# Fitting a nanobody to a basic, aromatic patch

How do you grip a surface that mixes positive charge with greasy rings? That was the problem posed by our target, an AraC family transcriptional regulator from Eubacteriales. Along its helices and adjoining loops, lysines and an arginine lay beside aromatic side chains and exposed backbone, each with its own chemical demands.

The target sequence: MQKGACSNMDETFMKARAYLAQNYSDPELSLTDLCHYLGFSCSYFSTLFKQKTGLNYSHYITSLRLEQAARLLTDTDDTALSIGYQVGYSAPNYFSRAFKKFYGISPSRYREQNRVPTV

The starting nanobody: QVQLVESGGGLVQAGASLRLSCAASGSIDKDDYYVMGWYRQAPGKQRELVAAINTLFGPINYADSVKGRFTISRDRAKNMVYLQMNSLKPEDTAVYYCNFYDIEDGEDIESWGQGTQVTVSS

Predicted complex (target, then binder):
Amino acid sequence: MQKGACSNMDETFMKARAYLAQNYSDPELSLTDLCHYLGFSCSYFSTLFKQKTGLNYSHYITSLRLEQAARLLTDTDDTALSIGYQVGYSAPNYFSRAFKKFYGISPSRYREQNRVPTV
Amino acid sequence: QVQLVESGGGLVQAGASLRLSCAASGSIDKDDYYVMGWYRQAPGKQRELVAAINTLFGPINYADSVKGRFTISRDRAKNMVYLQMNSLKPEDTAVYYCNFYDIEDGEDIESWGQGTQVTVSS
Repeated sequence: MQKGACSNMDETFMKARAYLAQNYSDPELSLTDLCHYLGFSCSYFSTLFKQKTGLNYSHYITSLRLEQAARLLTDTDDTALSIGYQVGYSAPNYFSRAFKKFYGISPSRYREQNRVPTV
Repeated sequence: QVQLVESGGGLVQAGASLRLSCAASGSIDKDDYYVMGWYRQAPGKQRELVAAINTLFGPINYADSVKGRFTISRDRAKNMVYLQMNSLKPEDTAVYYCNFYDIEDGEDIESWGQGTQVTVSS
């Protein structure tokens, strides 16, 4: 019988991912909120979170927000200002710079390069 | 301040390969991510992204025109970024620039290399 399958911990982490996927657009979302939702102390859970995801909380939430922003840039005509707010940034110029730091190009350049030209 | 030194450009025939290298030095935050990448500028055209890589985690971003032919990679210990360019076409002829971008204390930190010429003849 293989040791190492922990369905309770796997279930807890699945709940963590679902909570973050539903709440990432709240600019006030914090690790403390996640820990309270799951019933853990933050010192214990932050270590476990990094072990399970490979990312600290801050990096994880950043990737959720900016990956969704990239999808919105491709799929909608919403402004970068609107998209920044939709994905949880409270300051539009910080969103554009965070996006560039993550993807290497500005939101407007990303949209230009990833849109299919009208035929 | 981050300084970038490119190498690996040259003149090759269509269908050939080249590998570009970019060495970054200076004040680099080892505990966080930043982005490095390659842009190119052909005569009479605007500078365009070729590839960008988040140097700790996250995405690699390629221009559509190079997907499947070019591969960006990194060596984080050496602060090196590479662009492997396969199946080169005459339309890949350009000056290729290494780029570094980060945000530190609320300010943009951006550096460019001097560029290396890539010429692909038929």

Numbering runs sequentially along each chain, without an antibody scheme. All the structures and outcomes here came from computational prediction, and real binding may differ. A script chose each replacement, and each mutant was compared with the working design, the best one up to that point.

## 1. p.Val35Ile

We began in the binder's CDR1, where Val35 rested against the target's Lys101 and Gly104. Our model estimated that p.Val35Ile boosted binding. Isoleucine kept those neighbours, and its extra carbon probably filled the space better. The binder's Asn54 and Asn61 gained hydrogen bonds to the target backbone at Phe102 and Tyr103, while framework Tyr39 and Leu49 lost their contacts. This mutant became the working design.

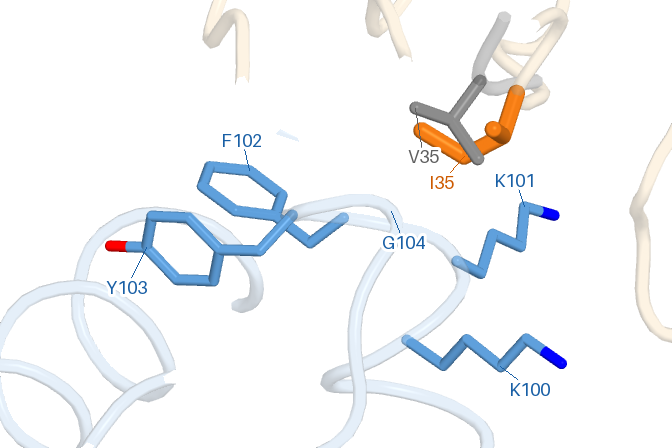
p.Val35Ile beside target Lys101 and Gly104, with the old side chain gray, the new one orange and target residues blue. Each close-up shows one of several predicted models, with close polar atoms joined by dashes; only those that persist from model to model count as bonds in the text.

## 2. p.Gly106Leu

In the binder's CDR3, Gly106 hydrogen-bonded through its backbone to the target's Arg97. Given p.Gly106Leu, the model expected greatly diminished binding. It could not place the mutant reliably, so there were no new contacts to interpret. Perhaps the loop needed glycine's backbone freedom, or lacked room for a side chain. Glycine stayed.

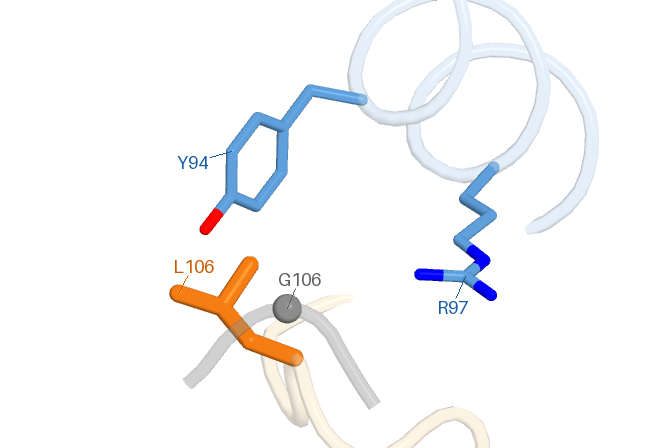
p.Gly106Leu overlaid on the earlier design's pose, near target Tyr94 and Arg97.

## 3. p.Tyr33Asn

The binder's Tyr33, in CDR1, lay against the target's His59, Lys101 and Phe102. Following p.Tyr33Asn, the binder was predicted to hold the target less tightly. Asparagine touched only Lys101, adding a backbone hydrogen bond, and the binder's Asp32 lost its links to His59 and Lys101. A small amide apparently could not replace a broad ring, and we kept tyrosine.

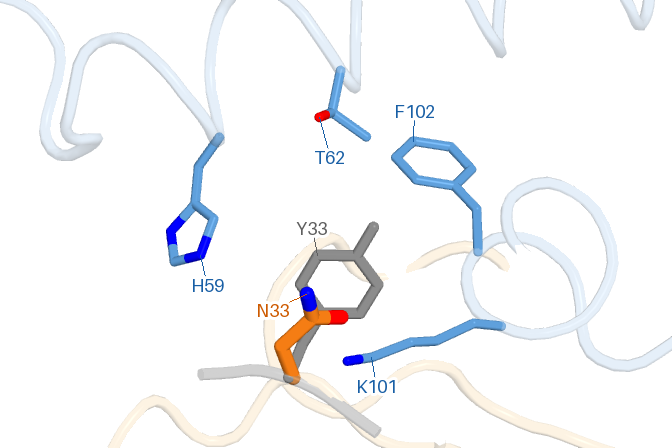
p.Tyr33Asn among target His59, Lys101 and Phe102.

## 4. p.Phe57Tyr

Over in CDR2, the binder's Phe57 nestled against the target's Leu55, His59 and Phe102. For p.Phe57Tyr, the computation gave weaker binding. Tyrosine retained Leu55 and His59 but lost Phe102. Its hydroxyl may have been awkward in this largely nonpolar spot, nudging the ring away. Phenylalanine remained.

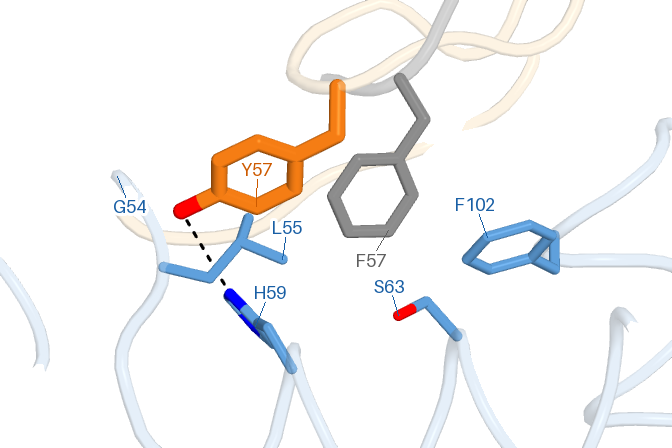
p.Phe57Tyr with target Leu55, His59 and Phe102.

## 5. p.Tyr33Asp

Next, an acid took the place of the binder's Tyr33, the ring spanning target His59, Lys101 and Phe102. Modelling p.Tyr33Asp suggested poorer binding. Aspartate formed a salt bridge and a backbone hydrogen bond with Lys101, but reached neither His59 nor Phe102. The charge pair seemingly did not repay the lost aromatic packing, and the mutant was set aside.

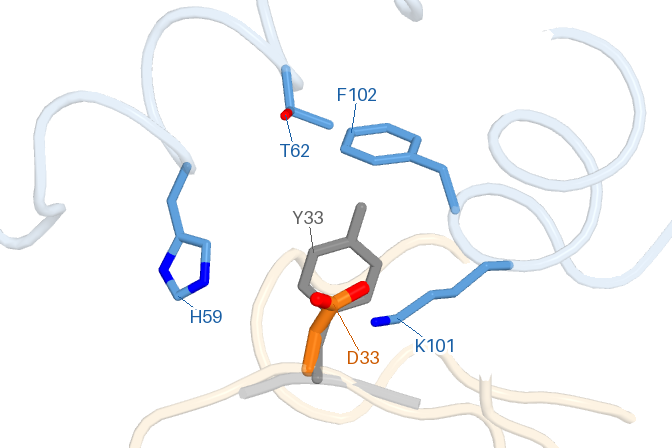
p.Tyr33Asp near target His59, Lys101 and Phe102.

## 6. p.Ile35Arg

We returned to the binder's Ile35, seated against target Lys101 and Gly104. Our model estimated that p.Ile35Arg sharply diminished binding. Arginine touched the same residues, so the contacts alone did not explain the drop. A long, positively charged side chain beside a lysine was the likely trouble. Isoleucine stayed.

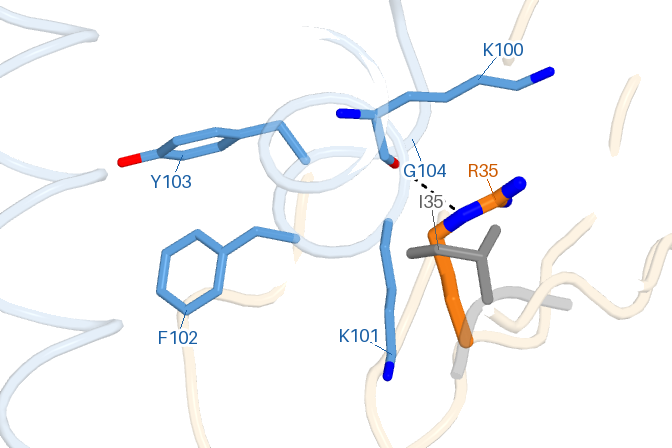
p.Ile35Arg beside target Lys101 and Gly104.

## 7. p.Gly106Val

This replacement put valine at the binder's Gly106, whose backbone bonded to target Arg97. Given p.Gly106Val, the model expected much poorer binding. As with leucine, no trustworthy arrangement of the complex emerged. The smaller side chain had not helped, which strengthened the suspicion that this loop depended on glycine, and we retained it.

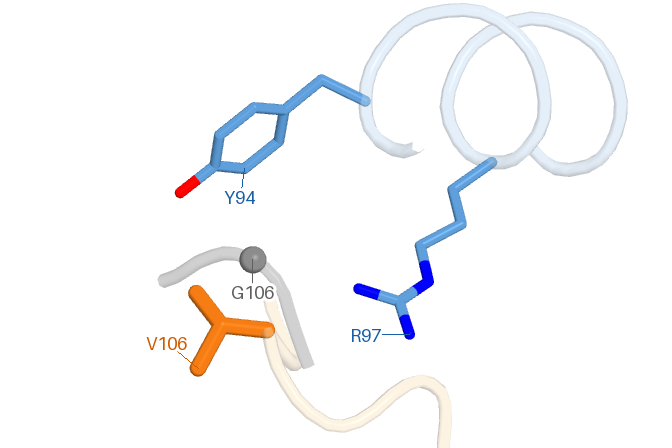
p.Gly106Val superimposed on the earlier design's pose, with target Tyr94 and Arg97.

## 8. p.Tyr33Ile

Here the binder's Tyr33 traded its ring, which contacted target His59, Lys101 and Phe102, for a branched hydrocarbon. Following p.Tyr33Ile, the binder was predicted to bind far less tightly. Its position on the target was too uncertain to read contacts from. Greasiness alone was apparently insufficient; the ring's flat shape and reach probably mattered. Tyrosine remained.

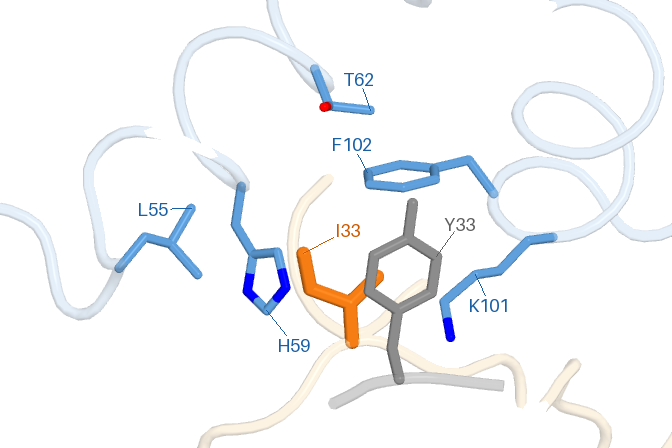
p.Tyr33Ile amid target Leu55, His59, Lys101 and Phe102.

## 9. p.Asp32Ser

One position earlier in CDR1, the binder's Asp32 made a hydrogen bond to target His59 and a salt bridge to Lys101. The computed result for p.Asp32Ser was weaker binding. Serine only grazed Lys101. Shorter and uncharged, it presumably could not do the carboxylate's job between these partners, so we kept aspartate.

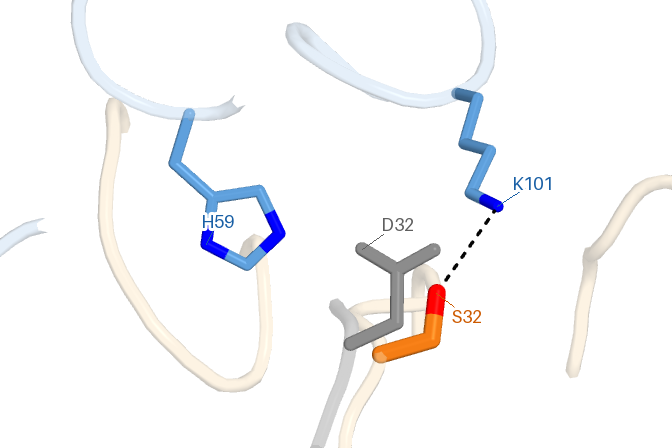
p.Asp32Ser with target His59 and Lys101.

## 10. p.Ile35Gln

The binder's Ile35, against target Lys101 and Gly104, now gave way to a neutral amide. Modelling p.Ile35Gln suggested poorer binding. Glutamine kept those contacts and hydrogen-bonded to the backbone of Lys101 and Phe102, but the binder's Asn54 lost its own bond to Phe102. Taken with arginine, this suggested that compact, nonpolar packing suited the position best. Isoleucine was retained.

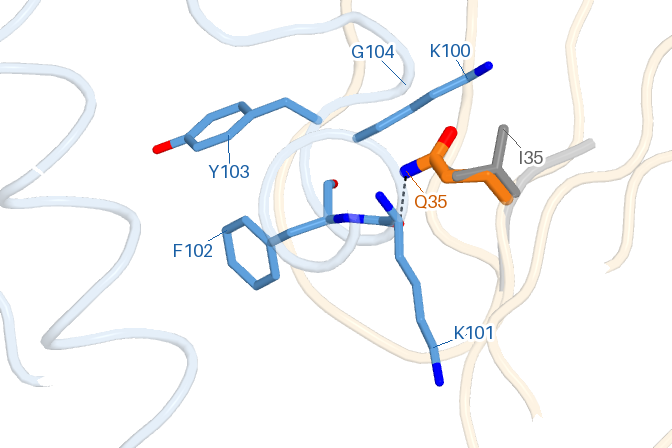
p.Ile35Gln alongside target Lys101, Phe102 and Gly104.

## 11. p.Phe57His

A smaller, more polar ring replaced the binder's Phe57, the neighbour of target Leu55, His59 and Phe102. Our model estimated that p.Phe57His diminished binding. Histidine reached the same residues, but the nanobody settled differently: its Pro59 and Asn61 lost hold of target Tyr103, though other contacts appeared. As with tyrosine, added polarity seemed unwelcome. Phenylalanine stayed.

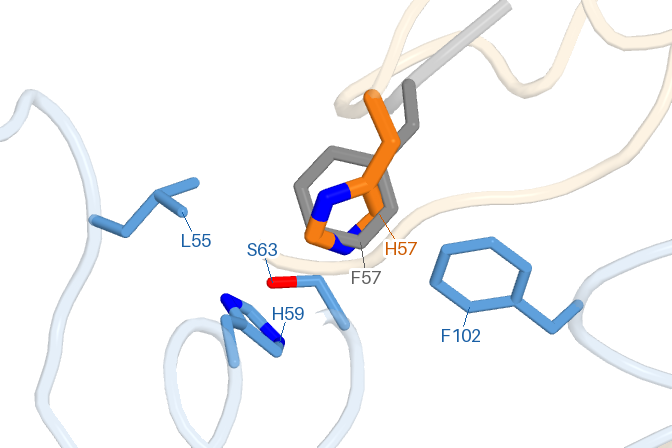
p.Phe57His among target Leu55, His59 and Phe102.

## 12. p.Ile103Val

In CDR3, the binder's Ile103 leaned on the target's Arg97 and Lys101, whose long stems offer nonpolar surface. Given p.Ile103Val, the model expected improved binding. Valine touched the same residues, leaving no visible explanation; the shorter side chain may simply have fitted more comfortably. This mutant became the working design, with Ile35 carried along.

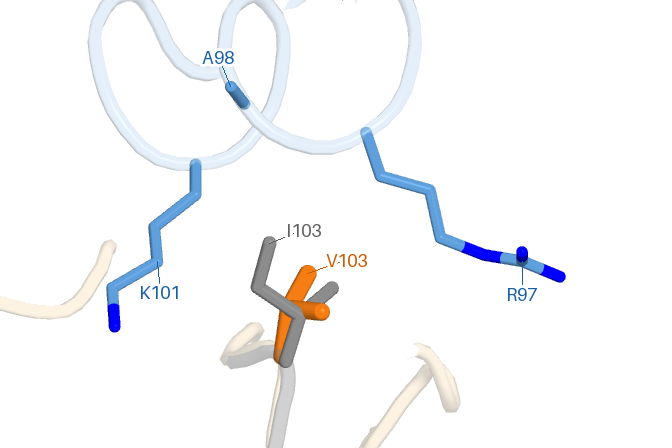
p.Ile103Val next to target Arg97 and Lys101.

## 13. p.Asn54Ser

The binder's Asn54, in CDR2, hydrogen-bonded to the backbone of target Phe102. Following p.Asn54Ser, the binder was predicted to bind less tightly. Serine found no lasting partner and the nanobody moved, with its Ile35 leaving target Lys101 and Gly104 for Tyr103. Asparagine's longer reach probably helped hold the interface in register, and we kept it.

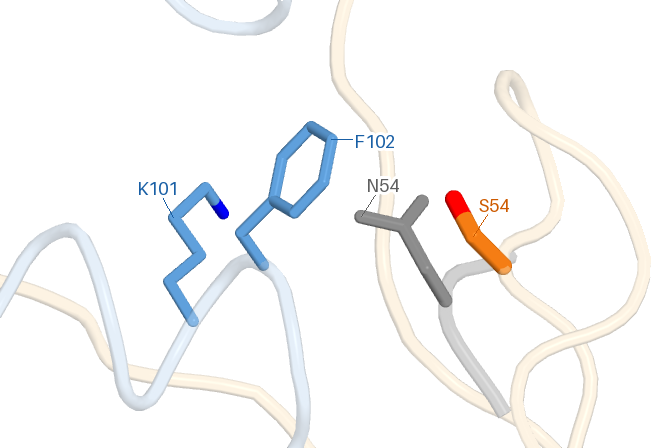
p.Asn54Ser near target Lys101 and Phe102.

## 14. p.Asn61Trp

Further along CDR2, the binder's Asn61 hydrogen-bonded to the backbone of target Tyr103 and touched Ile105. For p.Asn61Trp, computed binding was essentially unaltered. Tryptophan gave up the backbone bond, but lay against Ile105, Arg109 and Gln113 and hydrogen-bonded to Gln113. Gains and losses plausibly cancelled, and the working design kept asparagine.

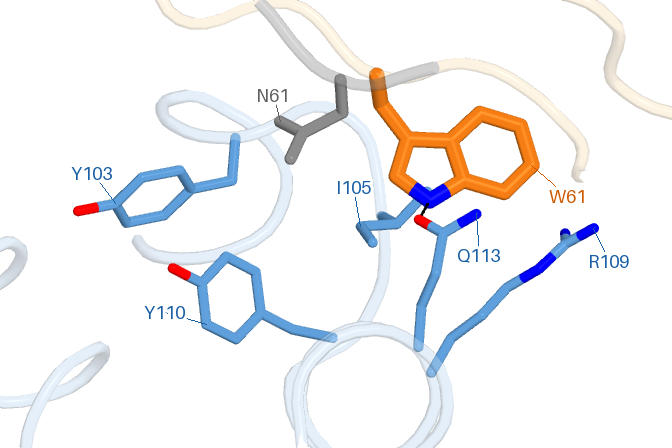
p.Asn61Trp with target Tyr103, Ile105, Arg109 and Gln113.

## 15. p.Tyr33Glu

The longer acid was now tried at the binder's Tyr33, which still bridged target His59, Lys101 and Phe102. Modelling p.Tyr33Glu suggested much poorer binding. Glutamate touched only Lys101, without a salt bridge, and the binder's Asp32 lost its bonds to His59 and Lys101. Removing the ring had apparently unsettled its neighbour too. Tyrosine stayed.

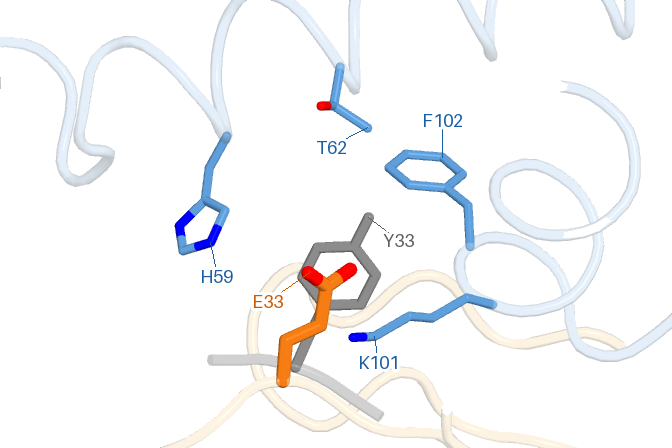
p.Tyr33Glu beside target His59, Lys101 and Phe102.

## 16. p.Pro59Ile

The binder's Pro59, in CDR2, sat against the target aromatics Phe102 and Tyr103. Our model estimated that p.Pro59Ile boosted binding. Isoleucine kept both partners, while the binder's Leu56 gained contact with target His59, and its Phe57 with target Ser63. Better nonpolar filling, or release from proline's rigidity, may have let the loop settle closer. This mutant became the working design.

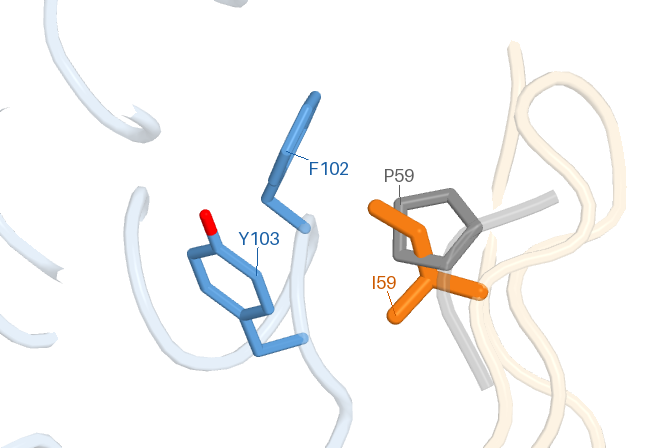
p.Pro59Ile against target Phe102 and Tyr103.

## 17. p.Ile59Leu

The binder's new Ile59, against target Phe102 and Tyr103, was exchanged for its isomer. Given p.Ile59Leu, the model expected diminished binding. Leucine touched both aromatics, but the binder's Ala52 lost target Gly104, and its Asn61 swapped the Tyr103 backbone bond for one to Gln113. With size unchanged, the branching point probably made the difference. We kept isoleucine.

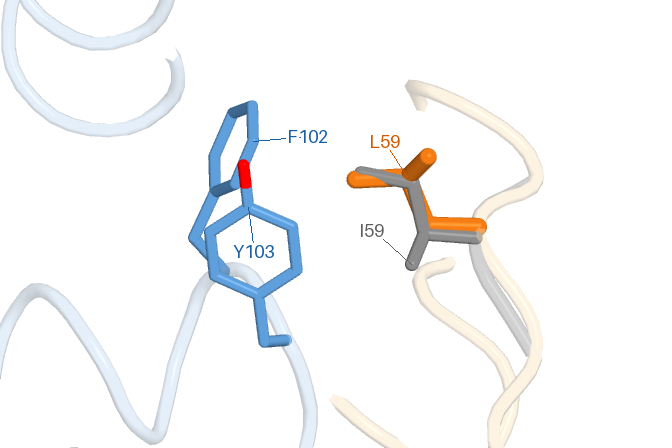
p.Ile59Leu against target Phe102 and Tyr103.

## The resulting design

The best design overall combined p.Val35Ile, p.Ile103Val and p.Pro59Ile. It was predicted to bind far better than the starting nanobody, with a confidently modelled interface.

Its sequence: QVQLVESGGGLVQAGASLRLSCAASGSIDKDDYYIMGWYRQAPGKQRELVAAINTLFGIINYADSVKGRFTISRDRAKNMVYLQMNSLKPEDTAVYYCNFYDVEDGEDIESWGQGTQVTVSS

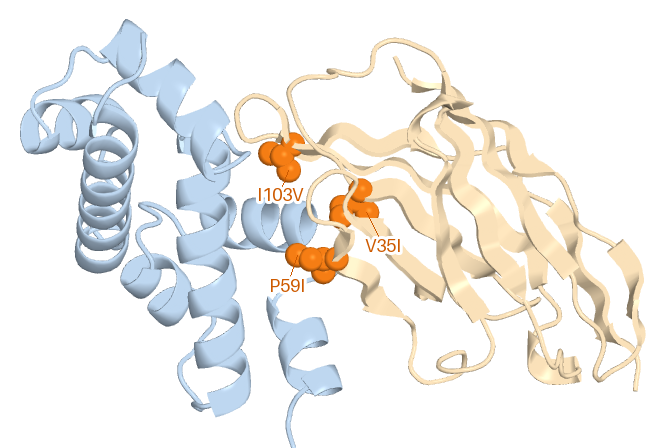
The whole final complex, with the target pale blue, the binder pale orange and side chains that differ from the start as orange spheres.

## What this target wants

So what did the predictions favor? At the centre, they favored aromatic rings: the binder's Tyr33 across target His59, Lys101 and Phe102, and its Phe57 against target Leu55, His59, Ser63 and Phe102. Around those, they favored carefully sized, beta-branched hydrocarbons: isoleucine at binder position 35 against Lys101 and Gly104, isoleucine at 59 against Phe102 and Tyr103, and valine at 103 against Arg97 and Lys101.

Polar groups worked where their placement suited. The predictions favored keeping the binder's Asp32 between target His59 and Lys101, Asn54 on the Phe102 backbone, and Gly106 beside Arg97. The binder's Asp102 and Asp108 also paired with target Lys101 and Arg97, though neither was varied. Binder position 61 was more forgiving, accepting asparagine or tryptophan.

The things to avoid in the binder were bulk at 106, long polar or positive side chains at 35, more polar rings at 57, leucine at 59, serine at 32 or 54, and loss of the ring at 33. Even on this basic surface, the predictions favored well-fitted packing over an extra salt bridge or hydrogen bond bought at its expense.